# Shaping a nanobody against a Lin1244/Lin1753 domain

The target was a Lin1244/Lin1753 domain-containing protein from Bacteroidales, and the sequence used may be only one domain of it.

Target sequence: MKKDAFYFPHDSNAKDDPKCVLLIDQLGCEGYGIYWILIEILREQPEYSYPIALLPSLAKRYGTTAKKFEDVIFKYCLFKIVDTSKGKYFYSNSLIDHICNQRNRLK

The site combined a helical stretch, N93 to N104, with strand residues such as K80, V82 and Y91 and loop residues including E47 to S49. The binder was a 123-residue nanobody.

Starting sequence: QVQLQESGGGLVQAGGSLRLTCALSERAASLIILGWFRQPPGKEREFVASLFTWIGGTHYTDSVKGRFTISRDNAENTLYLQMNSLKTEDTAVYYCAAADSSEYEIPEAYDYWGQGTQVTVSS

Predicted starting complex, target first:
């Protein structure tokens, strides 16, 4: 089992990704902040995914609306939805790709 | 080493069922995605189904949803494709594949492949 600490590589040009540019153009810095909150939450999960059903509680914790979280998750192709035995979860291709690249470099 | 080996192919009548098995080495079973692809006669290899190993999630191409089920047995390091309600269009060589990648539907994203098993569905 690989130990996942708080640290993970952050792409220095993440804000220049076309999907992130669109997110920032439409939802501003708040939307980009929500994106990174979501990435940090996903990084902390043992399976790098989080239940869609818990978004309302999550949004309340960060002082914003479930709608804004949903917009970031569903509208900008930054996250993917997957069906599991416990319901619908979301995950980040970008996060998974960073983990995959890390594993490949260590070969 | 990463090794994958398919079995379970054969001849089956339309409407029938077949279960494909892919034996996985320990290293193959630990990769991020496991998938099934197929190559129909005279066509390019196409995506069928995938399983993300650590999130337990699955994806299917539209033409097999509700008919095919991908699953695995962690204790036996075995990947399965249960194929029900088979159609002549399902005739193909079926391949299992694995990679450390998030691109589950792209054959070029998969680093390791089995040798293939023929499935033939007769009318």
């Amino acid at each position: 089992m690989k130990k996942d600490a708080f640290y993970f590589p952050h792409d220095s040009n993440a804000k220049d990704d076309p999907k992130c540019v669109l997110l920032i153009d439409q939802l501003g810095c708040e939307g980009y902040g929500i994106y990174w909150i979501l990435i940090e939450i996903l990084r902390e999960q043992p399976e790098y995914s989080y239940p869609i059903a818990l978004l309302p509680s999550l949004a309340k914790r960060y002082g914003t609306t479930a709608k804004k979280f949903e917009d970031v998750i569903f509208k900008y192709c930054l996250f993917k939805i997957v069906d599991t035995s416990k319901g619908k979860y979301f995950y980040s291709n970008s996060l998974i790709d960073h983990i995959c690249n890390q594993r490949n470099r260590l070969k | 080493q990463v090794q994958l080996q398919e079995s379970g192919g054969g001849l089956v009548q339309a409407g029938g069922s077949l279960r494909l098995t892919c034996a996985l080495s320990e290293r193959a079973a630990s990769l991020i995605i496991l998938g099934w692809f197929r190559q129909p006669p005279g066509k390019e290899r196409e995506f069928v189904a995938s399983l993300f190993t650590w999130i337990g999630g699955t994806h299917y191409t539209d033409s097999v949803k509700g008919r095919f089920t991908i699953s695995r047995d962690n204790a036996e390091n075995t990947l399965y494709l249960q194929m029900n309600s088979l159609k002549t269009e399902d005739t193909a060589v079926y391949y299992c594949a694995a990679a450390d990648s998030s691109e589950y539907e792209i054959p070029e994203a998969y680093d390791y492949w089995g040798q293939g098993t023929q499935v033939t569905v007769s009318s």

Numbering runs sequentially along each chain, without an antibody scheme. All structures and changes in binding came from a computational model judging predicted interfaces, and none was measured. The starting design, which could not be placed reliably on the target, was the first running best.

## I55L, D100S and Y104K

The first mutant combined I55L in CDR2 with D100S and Y104K in CDR3, none of which had known contacts. It was disfavored by the calculation. Its placement remained uncertain, leaving no structural explanation.

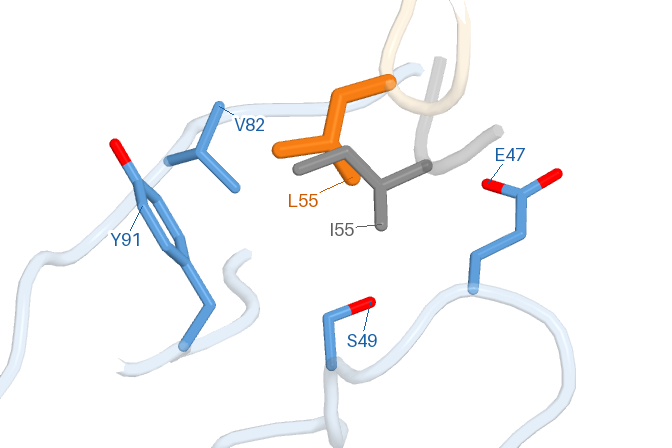
Binder I55L with target E47, S49, V82 and Y91, with the old side chain in gray, the new in orange and the target's residues in blue. These views use one predicted model apiece and draw its polar contacts as dashes; the description keeps to bonds found in a majority of the models.

## I55L

Next, I55L alone moved the branch of the side chain one carbon outward. The calculation was indifferent, and the binder still had no dependable position. The starting design was kept.

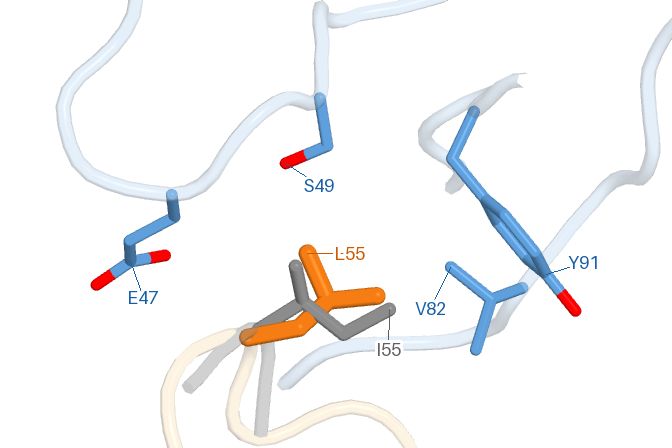
Binder I55L with target E47, S49, V82 and Y91.

## F52L

In CDR2, F52L exchanged an aromatic ring with no assignable contacts for a smaller aliphatic group. The calculation favored it, making it the running best. A credible complex emerged, with L52 against target Y91. Leucine may have fitted beside that tyrosine where the rigid phenyl ring could not.

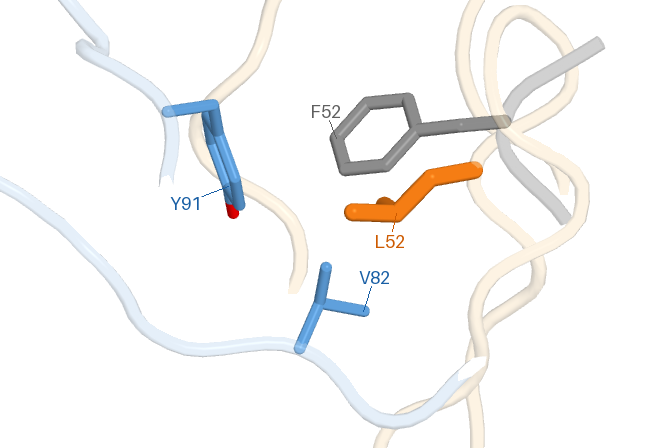
Binder F52L with target V82 and Y91.

## I106R

I106R put a positive charge at a CDR3 position with no consistent target contact. It was neither favored nor disfavored, and was dropped. Arginine found no stable partner either, suggesting that the position lay outside the interface.

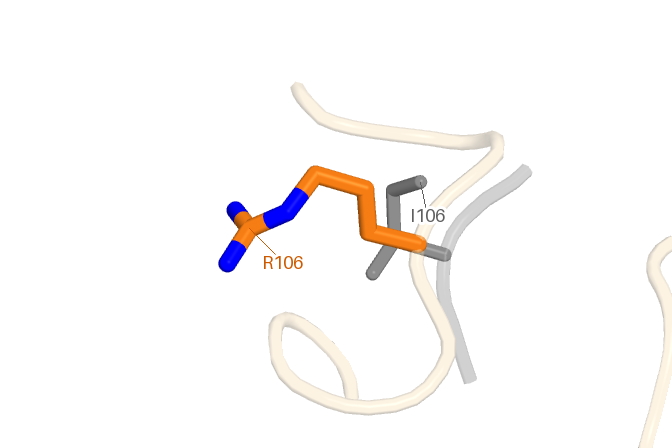
Binder I106R, with no target residue near enough to be drawn.

## I55H, H59I and Y104M

This mutant combined I55H, H59I and Y104M. Binder I55 had lain against target S49, V82, T84 and Y89, H59 had rested on V82, and Y104 had grazed Y91. The calculation strongly disfavored the set, and the binding geometry became uncertain. A polar imidazole may have suited the environment of I55 poorly, but no replacement could be singled out.

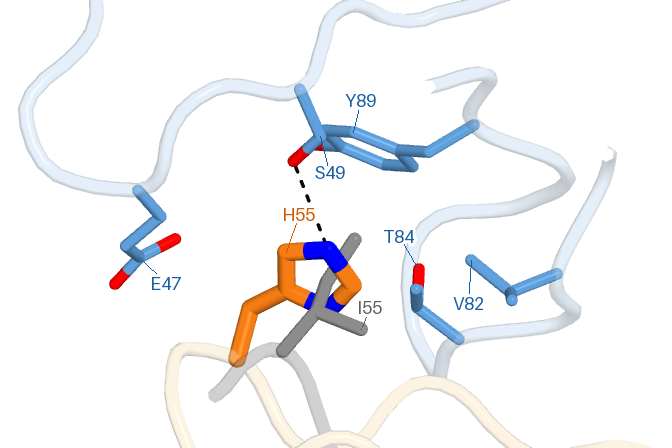
Binder I55H with target E47, S49, V82, T84 and Y89.

## I55L

I55L was then made in the L52 background, where isoleucine met target S49, V82, T84 and Y89. It was disfavored, and no reliable complex was predicted. Since the two residues share size and hydrophobicity, shape probably mattered in this arrangement.

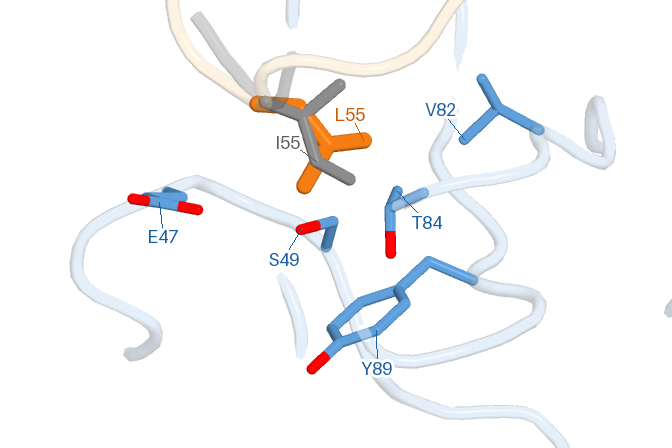
Binder I55L with target E47, S49, V82, T84 and Y89.

## I55V

I55V shortened the same side chain while keeping its β-branch. The calculation showed no real preference, so I55 stayed. Valine still reached target S49 and V82, but not T84 or Y89. Hydrogen bonds to target E47 and N93 disappeared, while binder S30, I32 and D100 engaged target R103, perhaps in compensation.

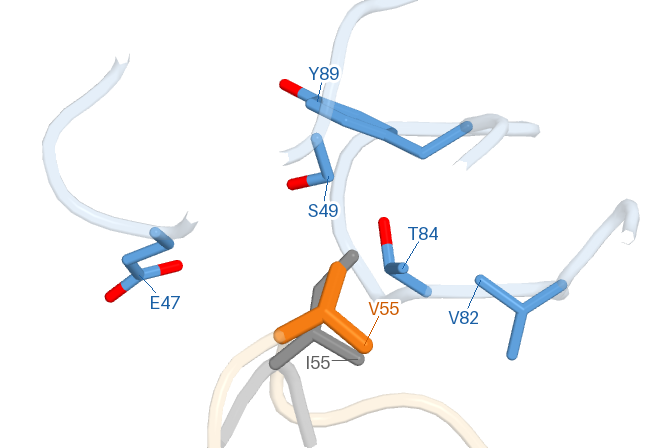
Binder I55V with target E47, S49, V82, T84 and Y89.

## L52I, S101N and Y104W

L52I came with S101N and Y104W. Binder L52 had leaned on target Y91, while S101 and Y104 had only brushed target D97 and Y91, respectively. This mutant was heavily disfavored and could not be positioned with confidence. Either the shifted branch or the bulkier CDR3 might have disturbed the fit.

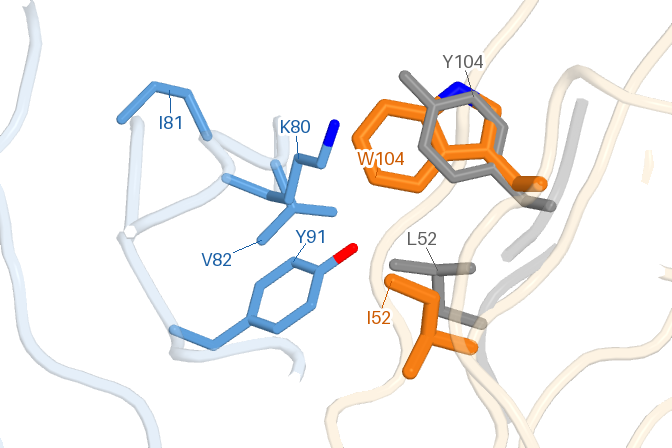
Binder L52I and Y104W with target K80, I81, V82 and Y91.

## I32W and G57S

I32W enlarged a CDR1 residue that touched target C100, and G57S added a side chain where glycine skimmed target V82, D83 and T84. The pair was favored by the calculation and carried forward.

W32 spread across target Y48, I96, I99, C100 and R103, and S57 settled against V82. Binder S30 and D100 also engaged target R103, although I55 left T84 and Y89, and W54 lost its hydrogen bond to the E47 backbone. A broad indole suits such a largely nonpolar surface and plausibly drove the gain, but neither replacement was tested alone.

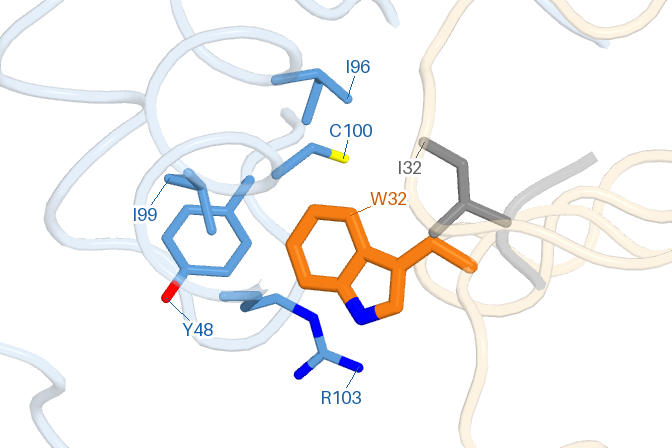
Binder I32W with target Y48, I96, I99, C100 and R103.

## I55L

In the new running best, I55 contacted target S49, V82 and Y91. Here I55L was strongly disfavored. Leucine kept V82 and Y91 but lost S49, while binder S57 left target V82 and binder D100 lost a backbone hydrogen bond to target N104. Hydrogen bonds to target E47 and D97 formed, so the contacts did not readily explain the size of the drop.

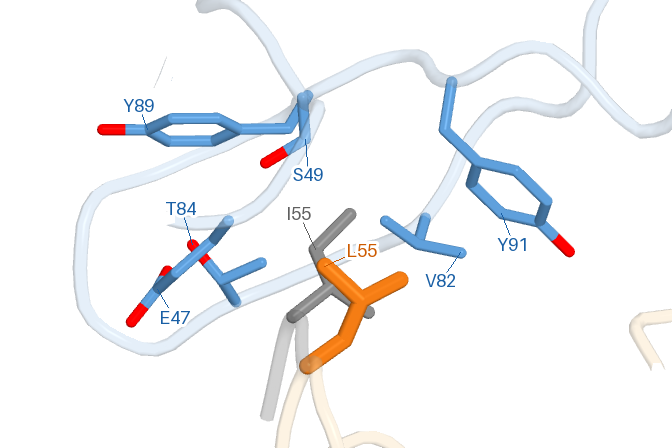
Binder I55L with target E47, S49, V82, T84, Y89 and Y91.

## R27M, S30P and Y104F

R27M removed a positive charge near target K107, S30P altered a residue whose backbone hydrogen-bonded to target R103, and Y104F removed the hydroxyl from a ring lightly touching target Y91. The calculation disfavored them by a wide margin, leaving no trustworthy complex. Proline may have distorted CDR1, outweighing any relief of charge repulsion, though its effect was not isolated.

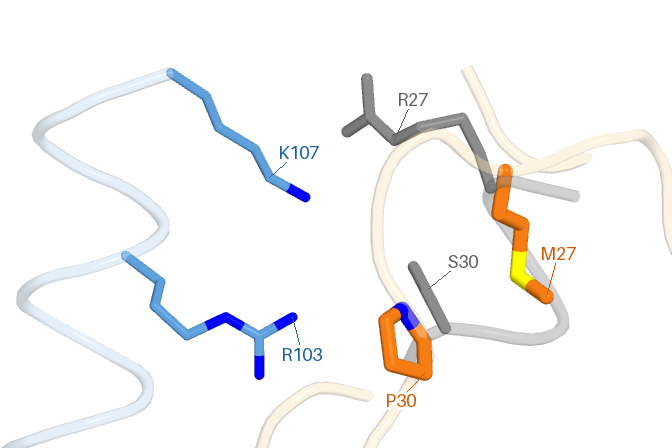
Binder S30P and R27M with target R103 and K107.

## S57N

S57N put an amide in place of the small serine resting on target V82. This replacement was sharply disfavored, and the binder no longer had a defined placement. With both glycine and serine accommodated earlier, space beside the strand was probably limited.

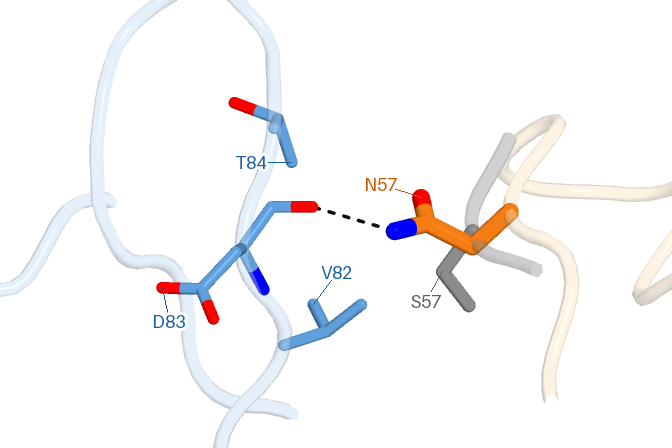
Binder S57N with target V82, D83 and T84.

## H59V

H59V shrank another CDR2 residue lying on target V82. It was essentially neutral in the calculation and was not retained. Valine made only glancing contact with V82, while binder S57 gained a hydrogen bond to the target D83 backbone and binder D100 lost its bond to target N104. The histidine seemed dispensable.

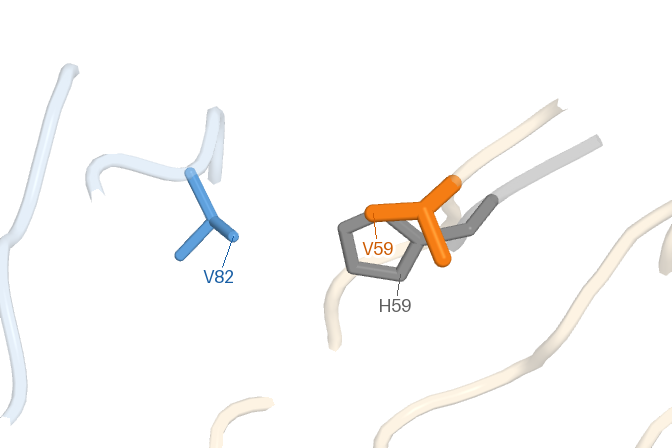
Binder H59V with target V82.

## L31P

L31P introduced a ring into the CDR1 backbone, where leucine had just reached target R103 and K107. The mutant was disfavored. Proline had no lasting target contact, and binder D100 let go of target R103 and N104, although S102 gained contacts with N93 and D97. Constraining the loop beside W32 may have shifted the binder along the helix.

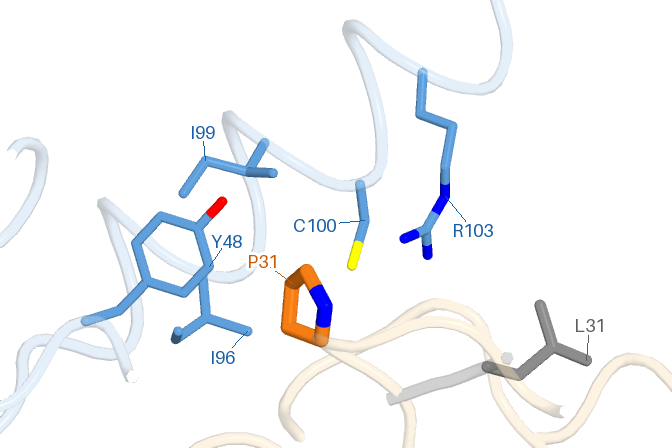
Binder L31P, with the old binder laid onto the new pose, and target Y48, I96, I99, C100 and R103.

## L52I and E103D

L52I, at the contact with target Y91, was paired with E103D, which shortened an acidic side chain near the like-charged target D97. The calculation strongly disfavored the pair and gave no secure orientation. Both mutants carrying I52 had now fared badly, which cast suspicion on the β-branch, but each included other replacements.

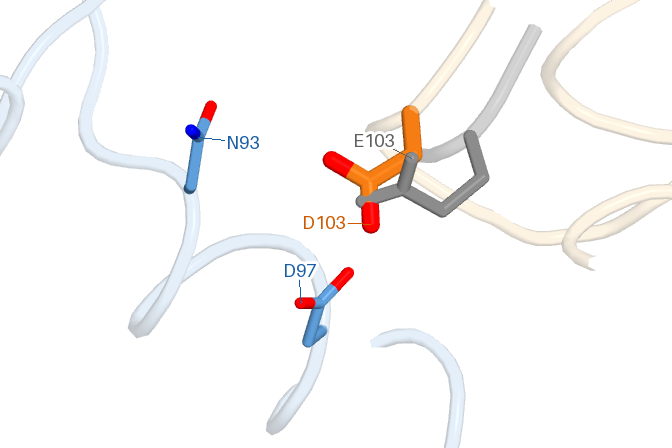
Binder E103D with target N93 and D97.

## S30T, W54D and S101G

S30T, W54D and S101G touched all three CDRs. The backbone of binder S30 had bonded to target R103, W54 had covered target Y91 and I96, and S101 had grazed target C100. Together they were heavily disfavored, with no convincing complex. Putting a small carboxylate in place of an indole on a hydrophobic patch was the likeliest cause, though an unproven one.

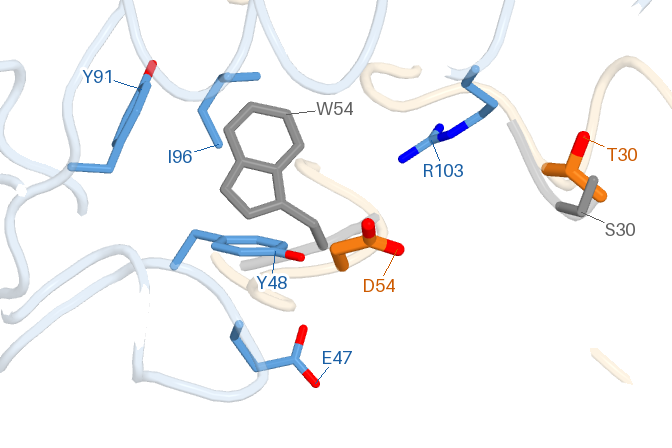
Binder W54D and S30T with target E47, Y48, Y91, I96 and R103.

## I55L, H59V and S102G

This mutant joined I55L and H59V to S102G. Binder I55 had contacted target S49, V82 and Y91, H59 had lain on V82, and S102 had rested on I96 while hydrogen-bonding to D97. The combination was favored by the calculation and became the running best.

The G102 backbone hydrogen-bonded to target Y91 and N93, L55 sat against Y91, and V59 hardly reached V82. Binder W54 and S57 formed hydrogen bonds to the target backbone at E47 and D83, respectively. Binder R27 moved away from target K107, and S30 lost its bond to target R103.

In the preceding running best, I55L alone had been strongly disfavored and H59V neutral. Glycine may therefore have let CDR3 approach more closely, in an arrangement that accommodated leucine. S102G was never made alone, so the gain belonged to the combination.

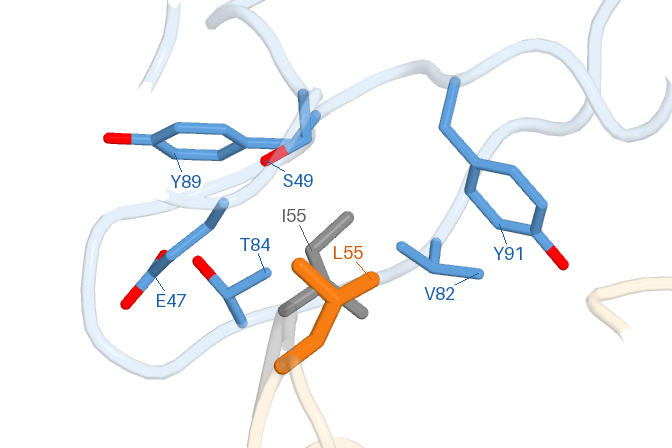
Binder I55L with target E47, S49, V82, T84, Y89 and Y91.

## L52S

L52S placed a small polar residue where leucine met target Y91. It was strongly disfavored, and confidence in the binder's placement was lost. Serine presumably offered too little nonpolar surface to the ring.

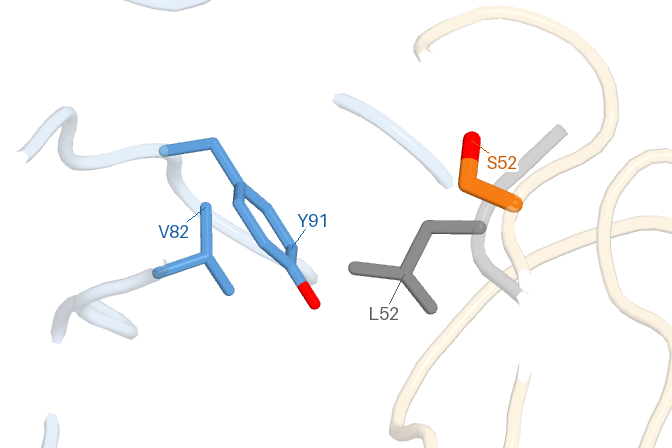
Binder L52S, with the variant laid onto the earlier design's pose, and target V82 and Y91.

## The overall best

The best design carried I32W, F52L, I55L, G57S, H59V and S102G. The calculation favored it greatly over the start, although its interface was predicted with only moderate confidence.

Final sequence: QVQLQESGGGLVQAGGSLRLTCALSERAASLWILGWFRQPPGKEREFVASLLTWLGSTVYTDSVKGRFTISRDNAENTLYLQMNSLKTEDTAVYYCAAADSGEYEIPEAYDYWGQGTQVTVSS

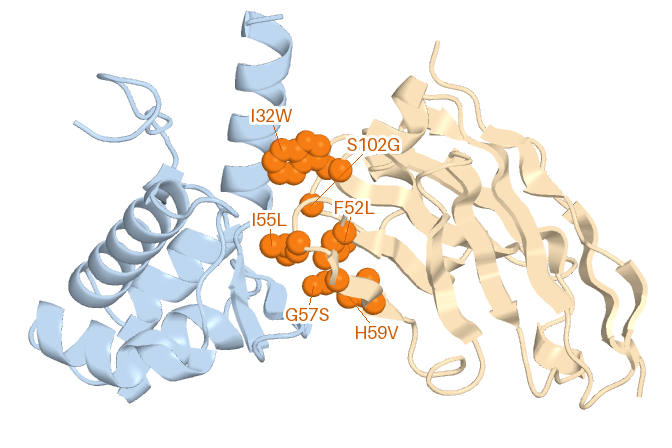
The whole final complex, with the target in pale blue, the binder in pale orange and side chains that differ from the start as orange spheres.

## What this target wants from a binder

The predictions favored hydrophobic coverage of two neighboring surfaces. Binder W32 supplied a large aromatic face to target Y48, I96, I99, C100 and R103, while L52, W54 and L55 gathered around target Y91. Position 52 had the clearest preference, with leucine beating both phenylalanine and serine. Position 55 suited an aliphatic residue whose best shape depended on the rest of the binder.

Small residues accompanied the backbone hydrogen bonds, with binder S57 reaching target D83 and G102 reaching target Y91 and N93. Binder E103 made a salt bridge to target K80 and a backbone hydrogen bond to N93, while Y104 lay against target K80 and D100 against target C100. None of those three CDR3 residues was tested alone.

The predictions argued against serine at binder position 52, asparagine at 57, proline at 31, and leucine at 55 without supporting changes. Isoleucine at 52, aspartate at 54 and proline at 30 also looked risky, but only on evidence from combined replacements.